# Editing a minibinder against a YkgJ family cysteine cluster protein

The target is a YkgJ family cysteine cluster protein from Euryarchaeota. The binding site brings together helices, a short strand and the end of the target's chain, forming a largely hydrophobic surface with several acidic residues.

Target sequence: MKEKLVPLKDHRFECQMCGECCRNRWVPLTLGDVLRLGEIKPIEEFLLIWNGKKLVIDRRKWDNGCIFLEDNRCEIHGIKPLICRLYPIALSEFPILEENIPYYLKNGKKVYLYIDENCKGVGKGKKIDIEKLLKLCETVLQEIKETSIEKLMDIV

Starting minibinder, 65 residues: QRERRLEFAIRLGRVFLRELRRFLGEEDASFEVVYDEETGRYRIYFRMSNSRDWVPLEEVLRLFQ

Every structure and every effect on binding here is a computational prediction, not a measurement. The starting binder lays its first helix across the site, with further contacts from its second strand and second helix. Each candidate is made from, and compared with, the best design so far, called the parent.

## Candidate 1: F8H + R11T

Does the F8H + R11T variant bind less well than the parent?

Result: Yes, it is predicted to bind less well.

Both edits lie in the binder's first helix. Phe8 nestles among target Leu35, Ile43, Leu152, Ile155 and Val156, while Arg11 lies against target Pro42 and Ile43 and forms a salt bridge with Glu44. Histidine is more polar than phenylalanine, and threonine lacks arginine's reach and charge. Either could matter, but the variant has no reliable pose to inspect. The parent stays.

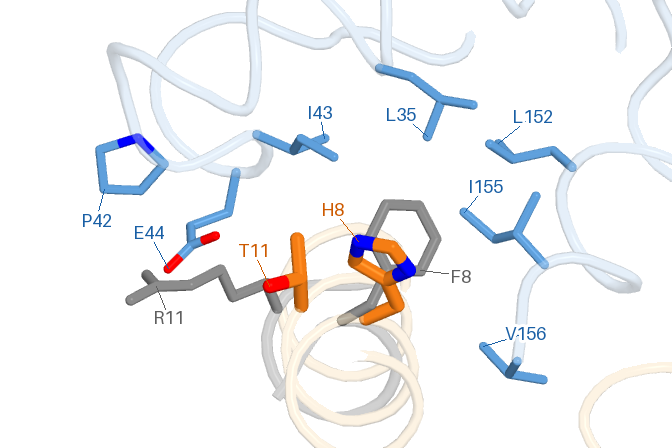
F8H + R11T, with old side chains gray, new ones orange and target residues blue, including Leu35, Ile43, Glu44 and Leu152. In every panel, a dashed line is a polar contact in that particular model; the text follows the consensus of the predictions, so the two can differ.

## Candidate 2: F8V + L61E

Is the binder improved by F8V + L61E?

Result: It appears not; predicted binding worsens.

Valine probably underfills the space occupied by binder Phe8. In the second helix, glutamate puts a charge where Leu61 meets the target's nonpolar Ile149 and Met153. The variant cannot be placed with confidence, so both explanations are inferences. Neither edit is kept.

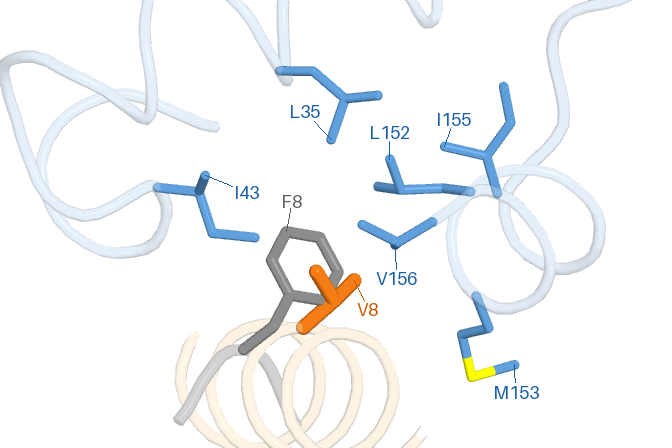
F8V with target Leu35, Ile43, Leu152, Met153, Ile155 and Val156.

## Candidate 3: R18M + F64S

What happens to affinity when R18M + F64S is introduced?

Result: Predicted affinity holds about steady.

Binder Arg18, in the first helix, hydrogen-bonds to the backbone of target Glu44 and Leu47, which methionine's side chain cannot do. Binder Phe64, in the second helix, rests on target Gly52. The variant's pose is uncertain, and the contacts do not explain why these replacements are tolerated. The parent is retained.

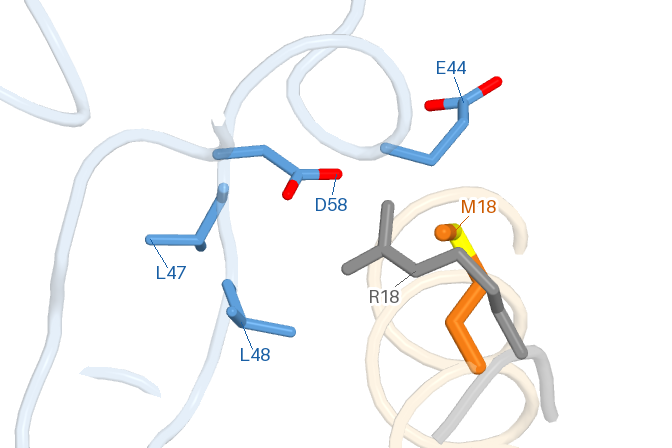
R18M with target Glu44, Leu47, Leu48 and Asp58.

## Candidate 4: V15Y

How would you describe the impact of V15Y on binding?

Result: Negative, most likely, according to the prediction.

Val15 sits on the binder's first helix against target Ile43, Glu44 and Ile49. Tyrosine is much larger and may crowd this close approach, although no dependable pose emerges to confirm a clash. Val15 stays.

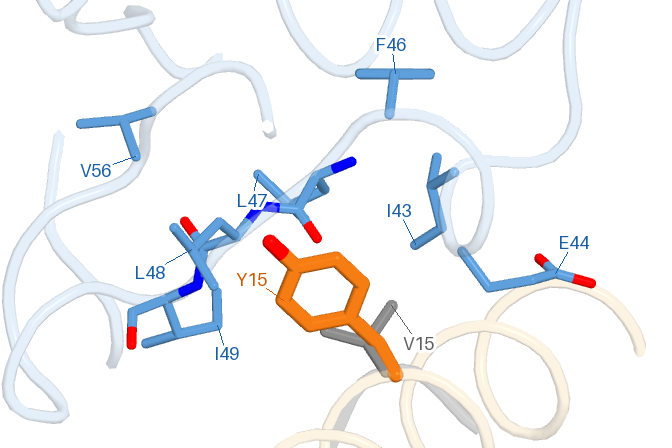
V15Y laid onto the parent's pose, with target residues including Ile43, Glu44, Leu47 and Ile49.

## Candidate 5: F8G + E19D

Does F8G + E19D reduce the binder's affinity?

Result: Yes, it reduces the computed affinity.

Glycine removes the binder's Phe8 side chain and tends to loosen a helix. Farther along that helix, Glu19 touches target Ile49 and hydrogen-bonds to its backbone, which the shorter aspartate may not reach. The variant's placement is unresolved, and it is dropped. The setbacks with histidine, valine and glycine suggest that position 8 needs hydrophobic bulk, though each comes with another edit.

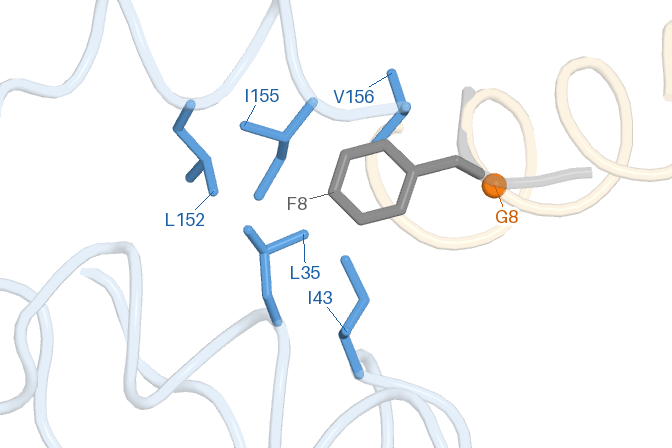
F8G with target Leu35, Ile43, Leu152, Ile155 and Val156.

## Candidate 6: E26Q + Y42W

Does E26Q + Y42W hurt binding?

Result: No, it is predicted to help.

Tyr42, on the binder's second strand, only grazes the target's last residue, Val156. Trp42 packs against that valine, and their backbones form a hydrogen bond. Binder Arg5 also gains packing against it. The larger ring plausibly helps seat the target's chain end beside the strand.

Binder position 26 lies in a loop and makes no lasting target contact as either glutamate or glutamine. The contacts therefore point toward Trp42, but the edits are not tested separately. Both pass into the new parent.

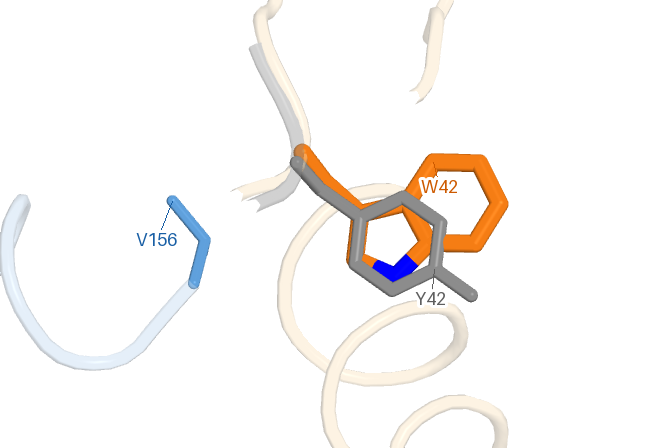
Y42W with target Val156.

## Candidate 7: R22N

Does the R22N variant bind less well than the parent?

Result: Yes, its modelled binding is weaker.

Arg22, late in the binder's first helix, forms a salt bridge with target Asp58. Short, neutral Asn22 finds no stable partner. Binder Arg18 also loses the bridge it makes to Asp58 in this parent, and binder Glu19 loses its packing and hydrogen bond with target Ile49. Arg22 thus seems to help position its neighbours, and it stays.

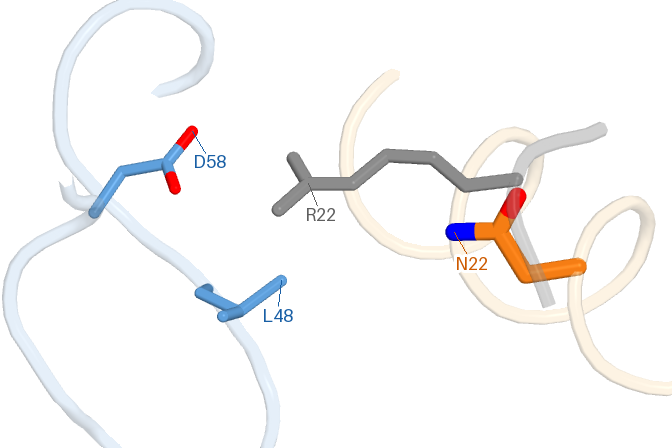
R22N with target Leu48 and Asp58.

## Candidate 8: R11T + F23R

Is the binder improved by R11T + F23R?

Result: It appears not; predicted binding worsens greatly.

Threonine cannot reproduce the salt bridge from binder Arg11 to target Glu44. At the far end of the first helix, a charged arginine replaces the Phe23 ring that covers target Leu48. Both changes look poorly matched to their partners, but no trustworthy pose shows what happens. Neither is carried forward.

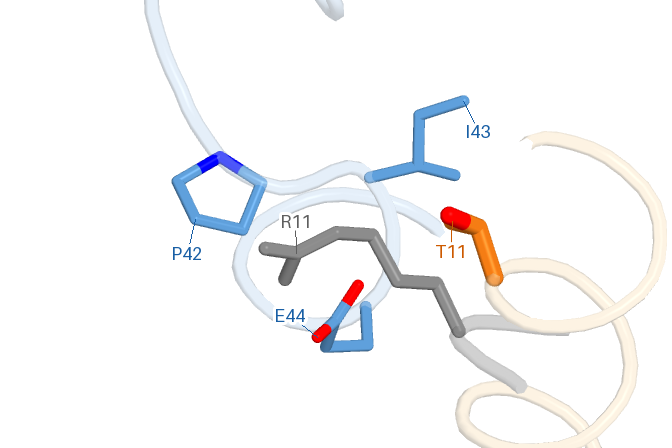
R11T with target Pro42, Ile43 and Glu44.

## Candidate 9: A9S + R18D

What happens to affinity with A9S + R18D?

Result: Computed affinity falls sharply.

In the binder's first helix, Ala9 touches target Val156, while Arg18 bonds to the backbone of target Glu44 and pairs with Asp58. Serine adds polarity to a nonpolar contact, and aspartate may be repelled by those acidic residues. With the variant's pose in doubt, these remain possibilities. The parent stands.

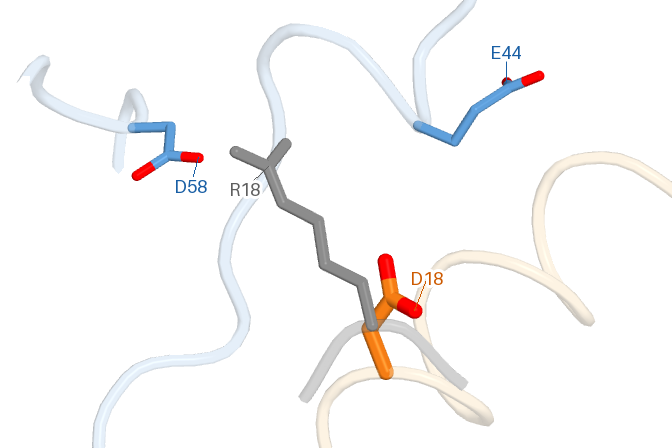
R18D with target Glu44 and Asp58.

## Candidate 10: R5P + L61M

What is the impact of R5P + L61M on binding?

Result: It is expected to be strongly negative.

Binder Arg5 lies against target Val156 and hydrogen-bonds to its backbone. Proline cannot donate that bond and may distort the first helix. Methionine is a milder replacement for binder Leu61, beside target Ile149 and Met153, but its separate effect is unknown. No convincing pose is found, and both edits are discarded.

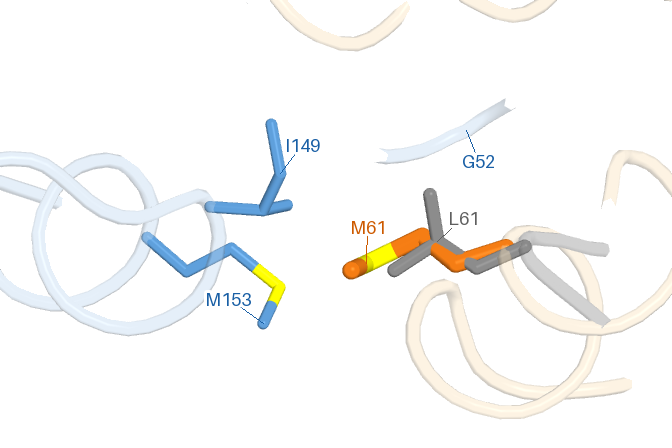
L61M with target Gly52, Ile149 and Met153.

## Candidate 11: F64L

Does F64L reduce the binder's affinity?

Result: No, it raises the predicted affinity.

In this parent, Phe64 near the end of the second helix only brushes target Asn51 and Gly52, and Leu64 does the same. The contacts do not explain the gain, though leucine may suit the helix better. F64L joins E26Q and Y42W in the parent.

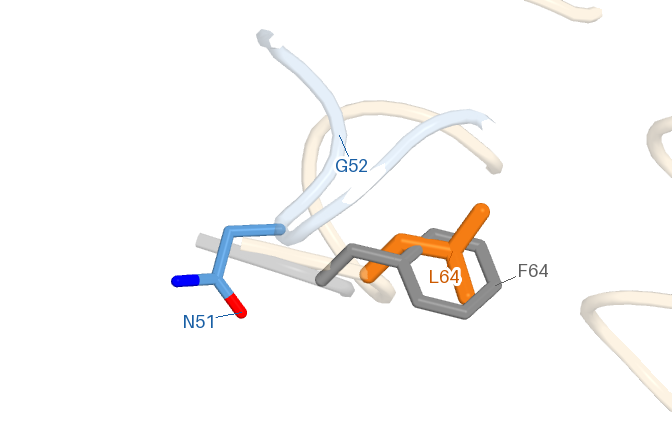
F64L with target Asn51 and Gly52.

## Candidate 12: R41N

Does R41N hurt binding?

Result: Yes, it hurts modelled binding.

From the binder's second strand, Arg41 forms a salt bridge with target Asp154, hydrogen-bonds to its backbone, and lies along Asp154 and Val156. Asn41 keeps only a glancing contact with Val156. Length and positive charge both seem useful at this acidic chain end, and Arg41 is kept.

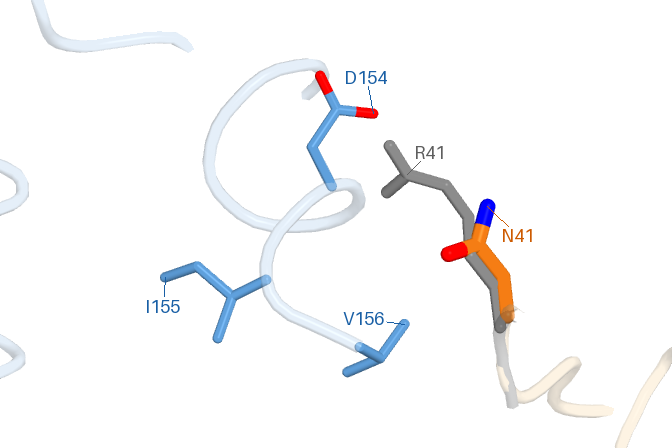
R41N with target Asp154, Ile155 and Val156.

## Candidate 13: L12V + R22Y

Does the L12V + R22Y variant bind less well than the parent?

Result: Yes, it is predicted to bind far less well.

In the binder's first helix, Val12 keeps Leu12's contact with target Leu152 and adds Met153. Tyr22 loses the salt bridge to target Asp58 and finds no steady substitute.

Other contacts shift too. Binder Phe16, Ile44 and Leu61 gain packing against target Ile149, Met153 and Glu150, respectively. Meanwhile, binder Phe8 leaves target Leu35, Ala9 leaves Val156, and Arg18 loses its bridge to Asp58. The new packing apparently cannot make up for these losses, and the parent stays.

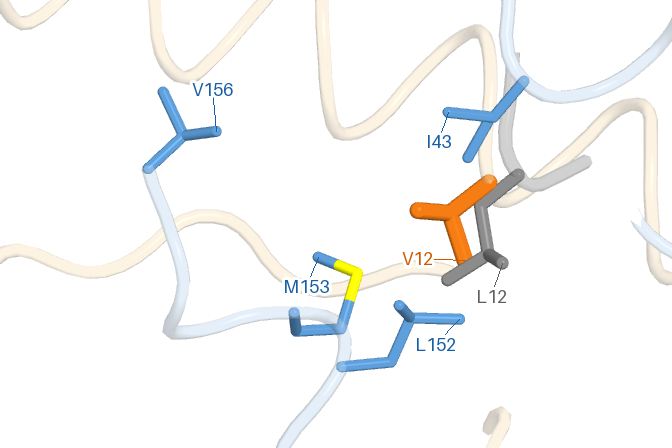
L12V with target Ile43, Leu152, Met153 and Val156.

## Candidate 14: L12Q + E19S

Is the binder improved by L12Q + E19S?

Result: It appears not; computed binding is much worse.

Glutamine puts a polar amide where binder Leu12 meets target Leu152. Serine is probably too short to replace binder Glu19 against target Ile49 and its backbone. The modelled arrangement is too uncertain to check either idea, and neither edit is adopted.

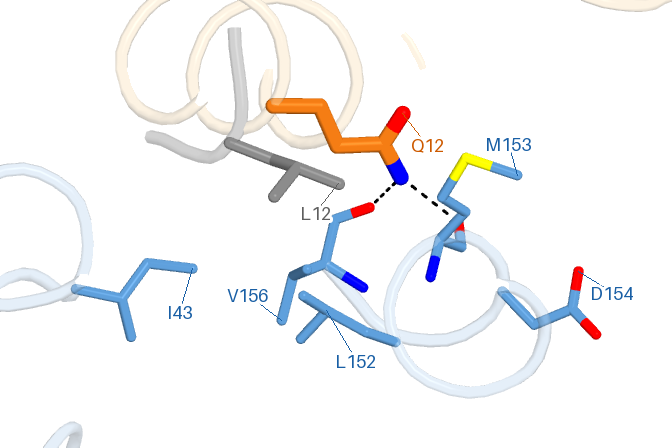
L12Q with target Ile43, Leu152, Met153, Asp154 and Val156.

## Candidate 15: R18K + E19Q

What happens to affinity when R18K + E19Q is introduced?

Result: Predicted affinity rises substantially.

Binder Lys18 keeps the hydrogen bond to the backbone of target Glu44 but gives up arginine's salt bridge with Asp58. Binder Gln19 preserves glutamate's packing and backbone hydrogen bond at target Ile49, and adds packing against Leu48. Binder Val15 loses touch with Ile49.

A neutral amide may be easier to bury against this hydrophobic strand than a charged carboxylate, while offering the same reach. That would fit the setbacks involving the shorter aspartate and serine, but lysine's share of the gain cannot be separated. Both edits enter the parent.

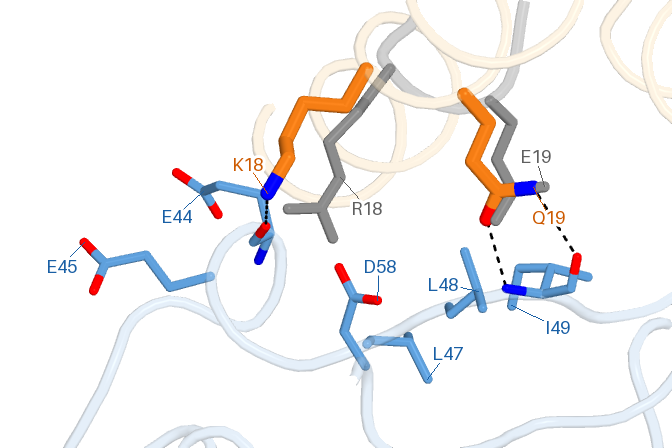
R18K + E19Q with target Glu44, Glu45, Leu47, Leu48, Ile49 and Asp58.

## Candidate 16: F23A + E58D

How would you describe the impact of F23A + E58D on binding?

Result: Most likely negative, as modelled.

Binder Ala23 no longer reaches target Leu48 as Phe23 does. In the second helix, shortening Glu58 to aspartate loses its packing against target Met153. Binder Leu12 picks up target Ile43 and Met153, and Val15 regains Ile49, but these contacts seem insufficient to compensate. The parent is unchanged.

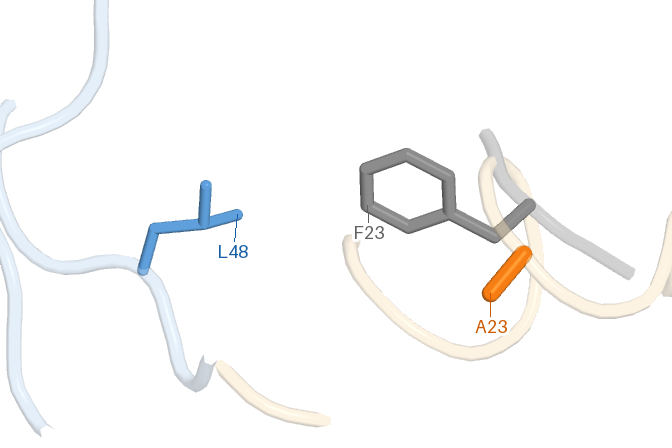
F23A with target Leu48.

## Candidate 17: A9I + E58I

Does A9I + E58I reduce the binder's affinity?

Result: Yes, the expected affinity is lower.

Binder Ala9 touches target Val156, whereas Ile9 meets Met153, and Ile58 loses glutamate's contact with that methionine. Binder Leu12 and Ile44 also gain contact with Met153, but Trp42 loses its backbone hydrogen bond to Val156. Extra bulk at position 9 may displace the target's chain end, though either edit could contribute. Both are left behind.

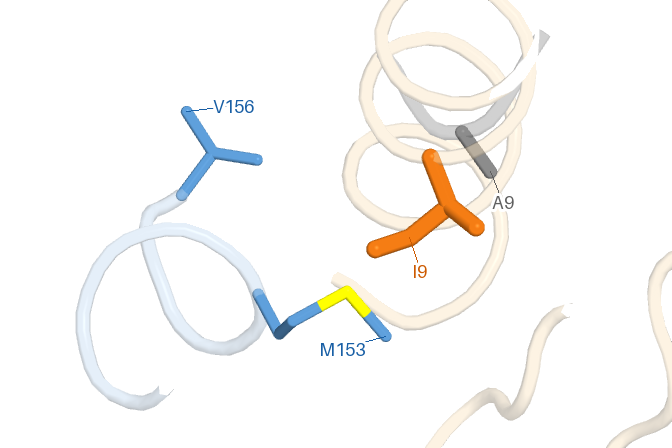
A9I with target Met153 and Val156.

## Candidate 18: E58K + L64G

Does E58K + L64G hurt binding?

Result: Yes, it is predicted to hurt.

Binder Lys58 loses the contact with target Met153, as aspartate and isoleucine do at this position. Gly64, like Leu64, only skims target Asn51 and Gly52, so any cost there may come from a less stable helix end. Binder Lys18 gains a hydrogen bond to the backbone of target Leu47, apparently too little to compensate. The parent stays.

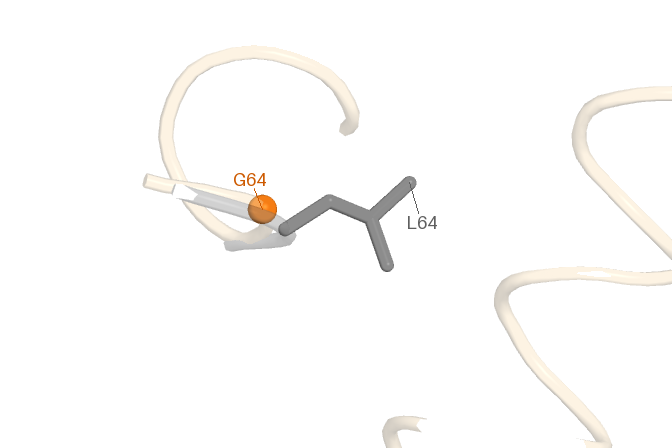
L64G, with no target residue close enough to be drawn.

## The best design: E26Q + Y42W + F64L + R18K + E19Q

Candidate 15 is the best overall, combining its own edits with those of candidates 6 and 11. It is predicted to bind far better than the starting design, and its interface is modelled with confidence.

Final sequence: QRERRLEFAIRLGRVFLKQLRRFLGQEDASFEVVYDEETGRWRIYFRMSNSRDWVPLEEVLRLLQ

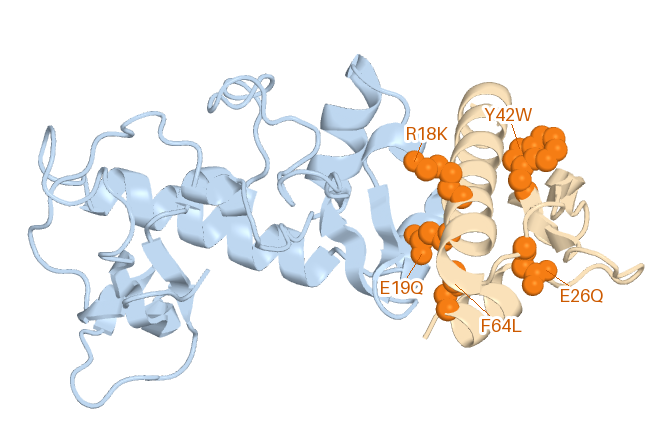
The whole final complex, with the target pale blue, the binder pale orange and side chains that differ from the start as orange spheres.

## What this target wants from a binder

The predictions favor a first helix with a hydrophobic face of well-matched sizes. Binder Phe8 fills the patch around target Leu35, Ile43 and Leu152, supported by Leu12, while binder Phe16 and Phe23 cover target Ile49 and Leu48. Small side chains appear to suit binder positions 9 and 15.

Around that face, they favor long polar side chains. Binder Arg11 and Arg14 pair with target Glu44, Arg22 with Asp58, and Arg41 with Asp154. Binder Lys18 and Gln19, favored as a pair, hydrogen-bond to the target's backbone. The target's terminal Val156 is held by binder Arg5 and Trp42, and its Met153 by Leu57, Glu58 and Leu61 of the second helix. Leucine is preferred to phenylalanine at binder position 64, despite little contact.

The clearest changes to avoid, each predicted to weaken binding on its own, are a bulky tyrosine at binder position 15 and a short, neutral asparagine at 22 or 41. Paired edits also caution against shrinking Phe8 or Phe23, putting polar groups on the hydrophobic face, shortening residue 11 or 19, placing an acid at 18, replacing Glu58, and introducing proline or glycine into the helices.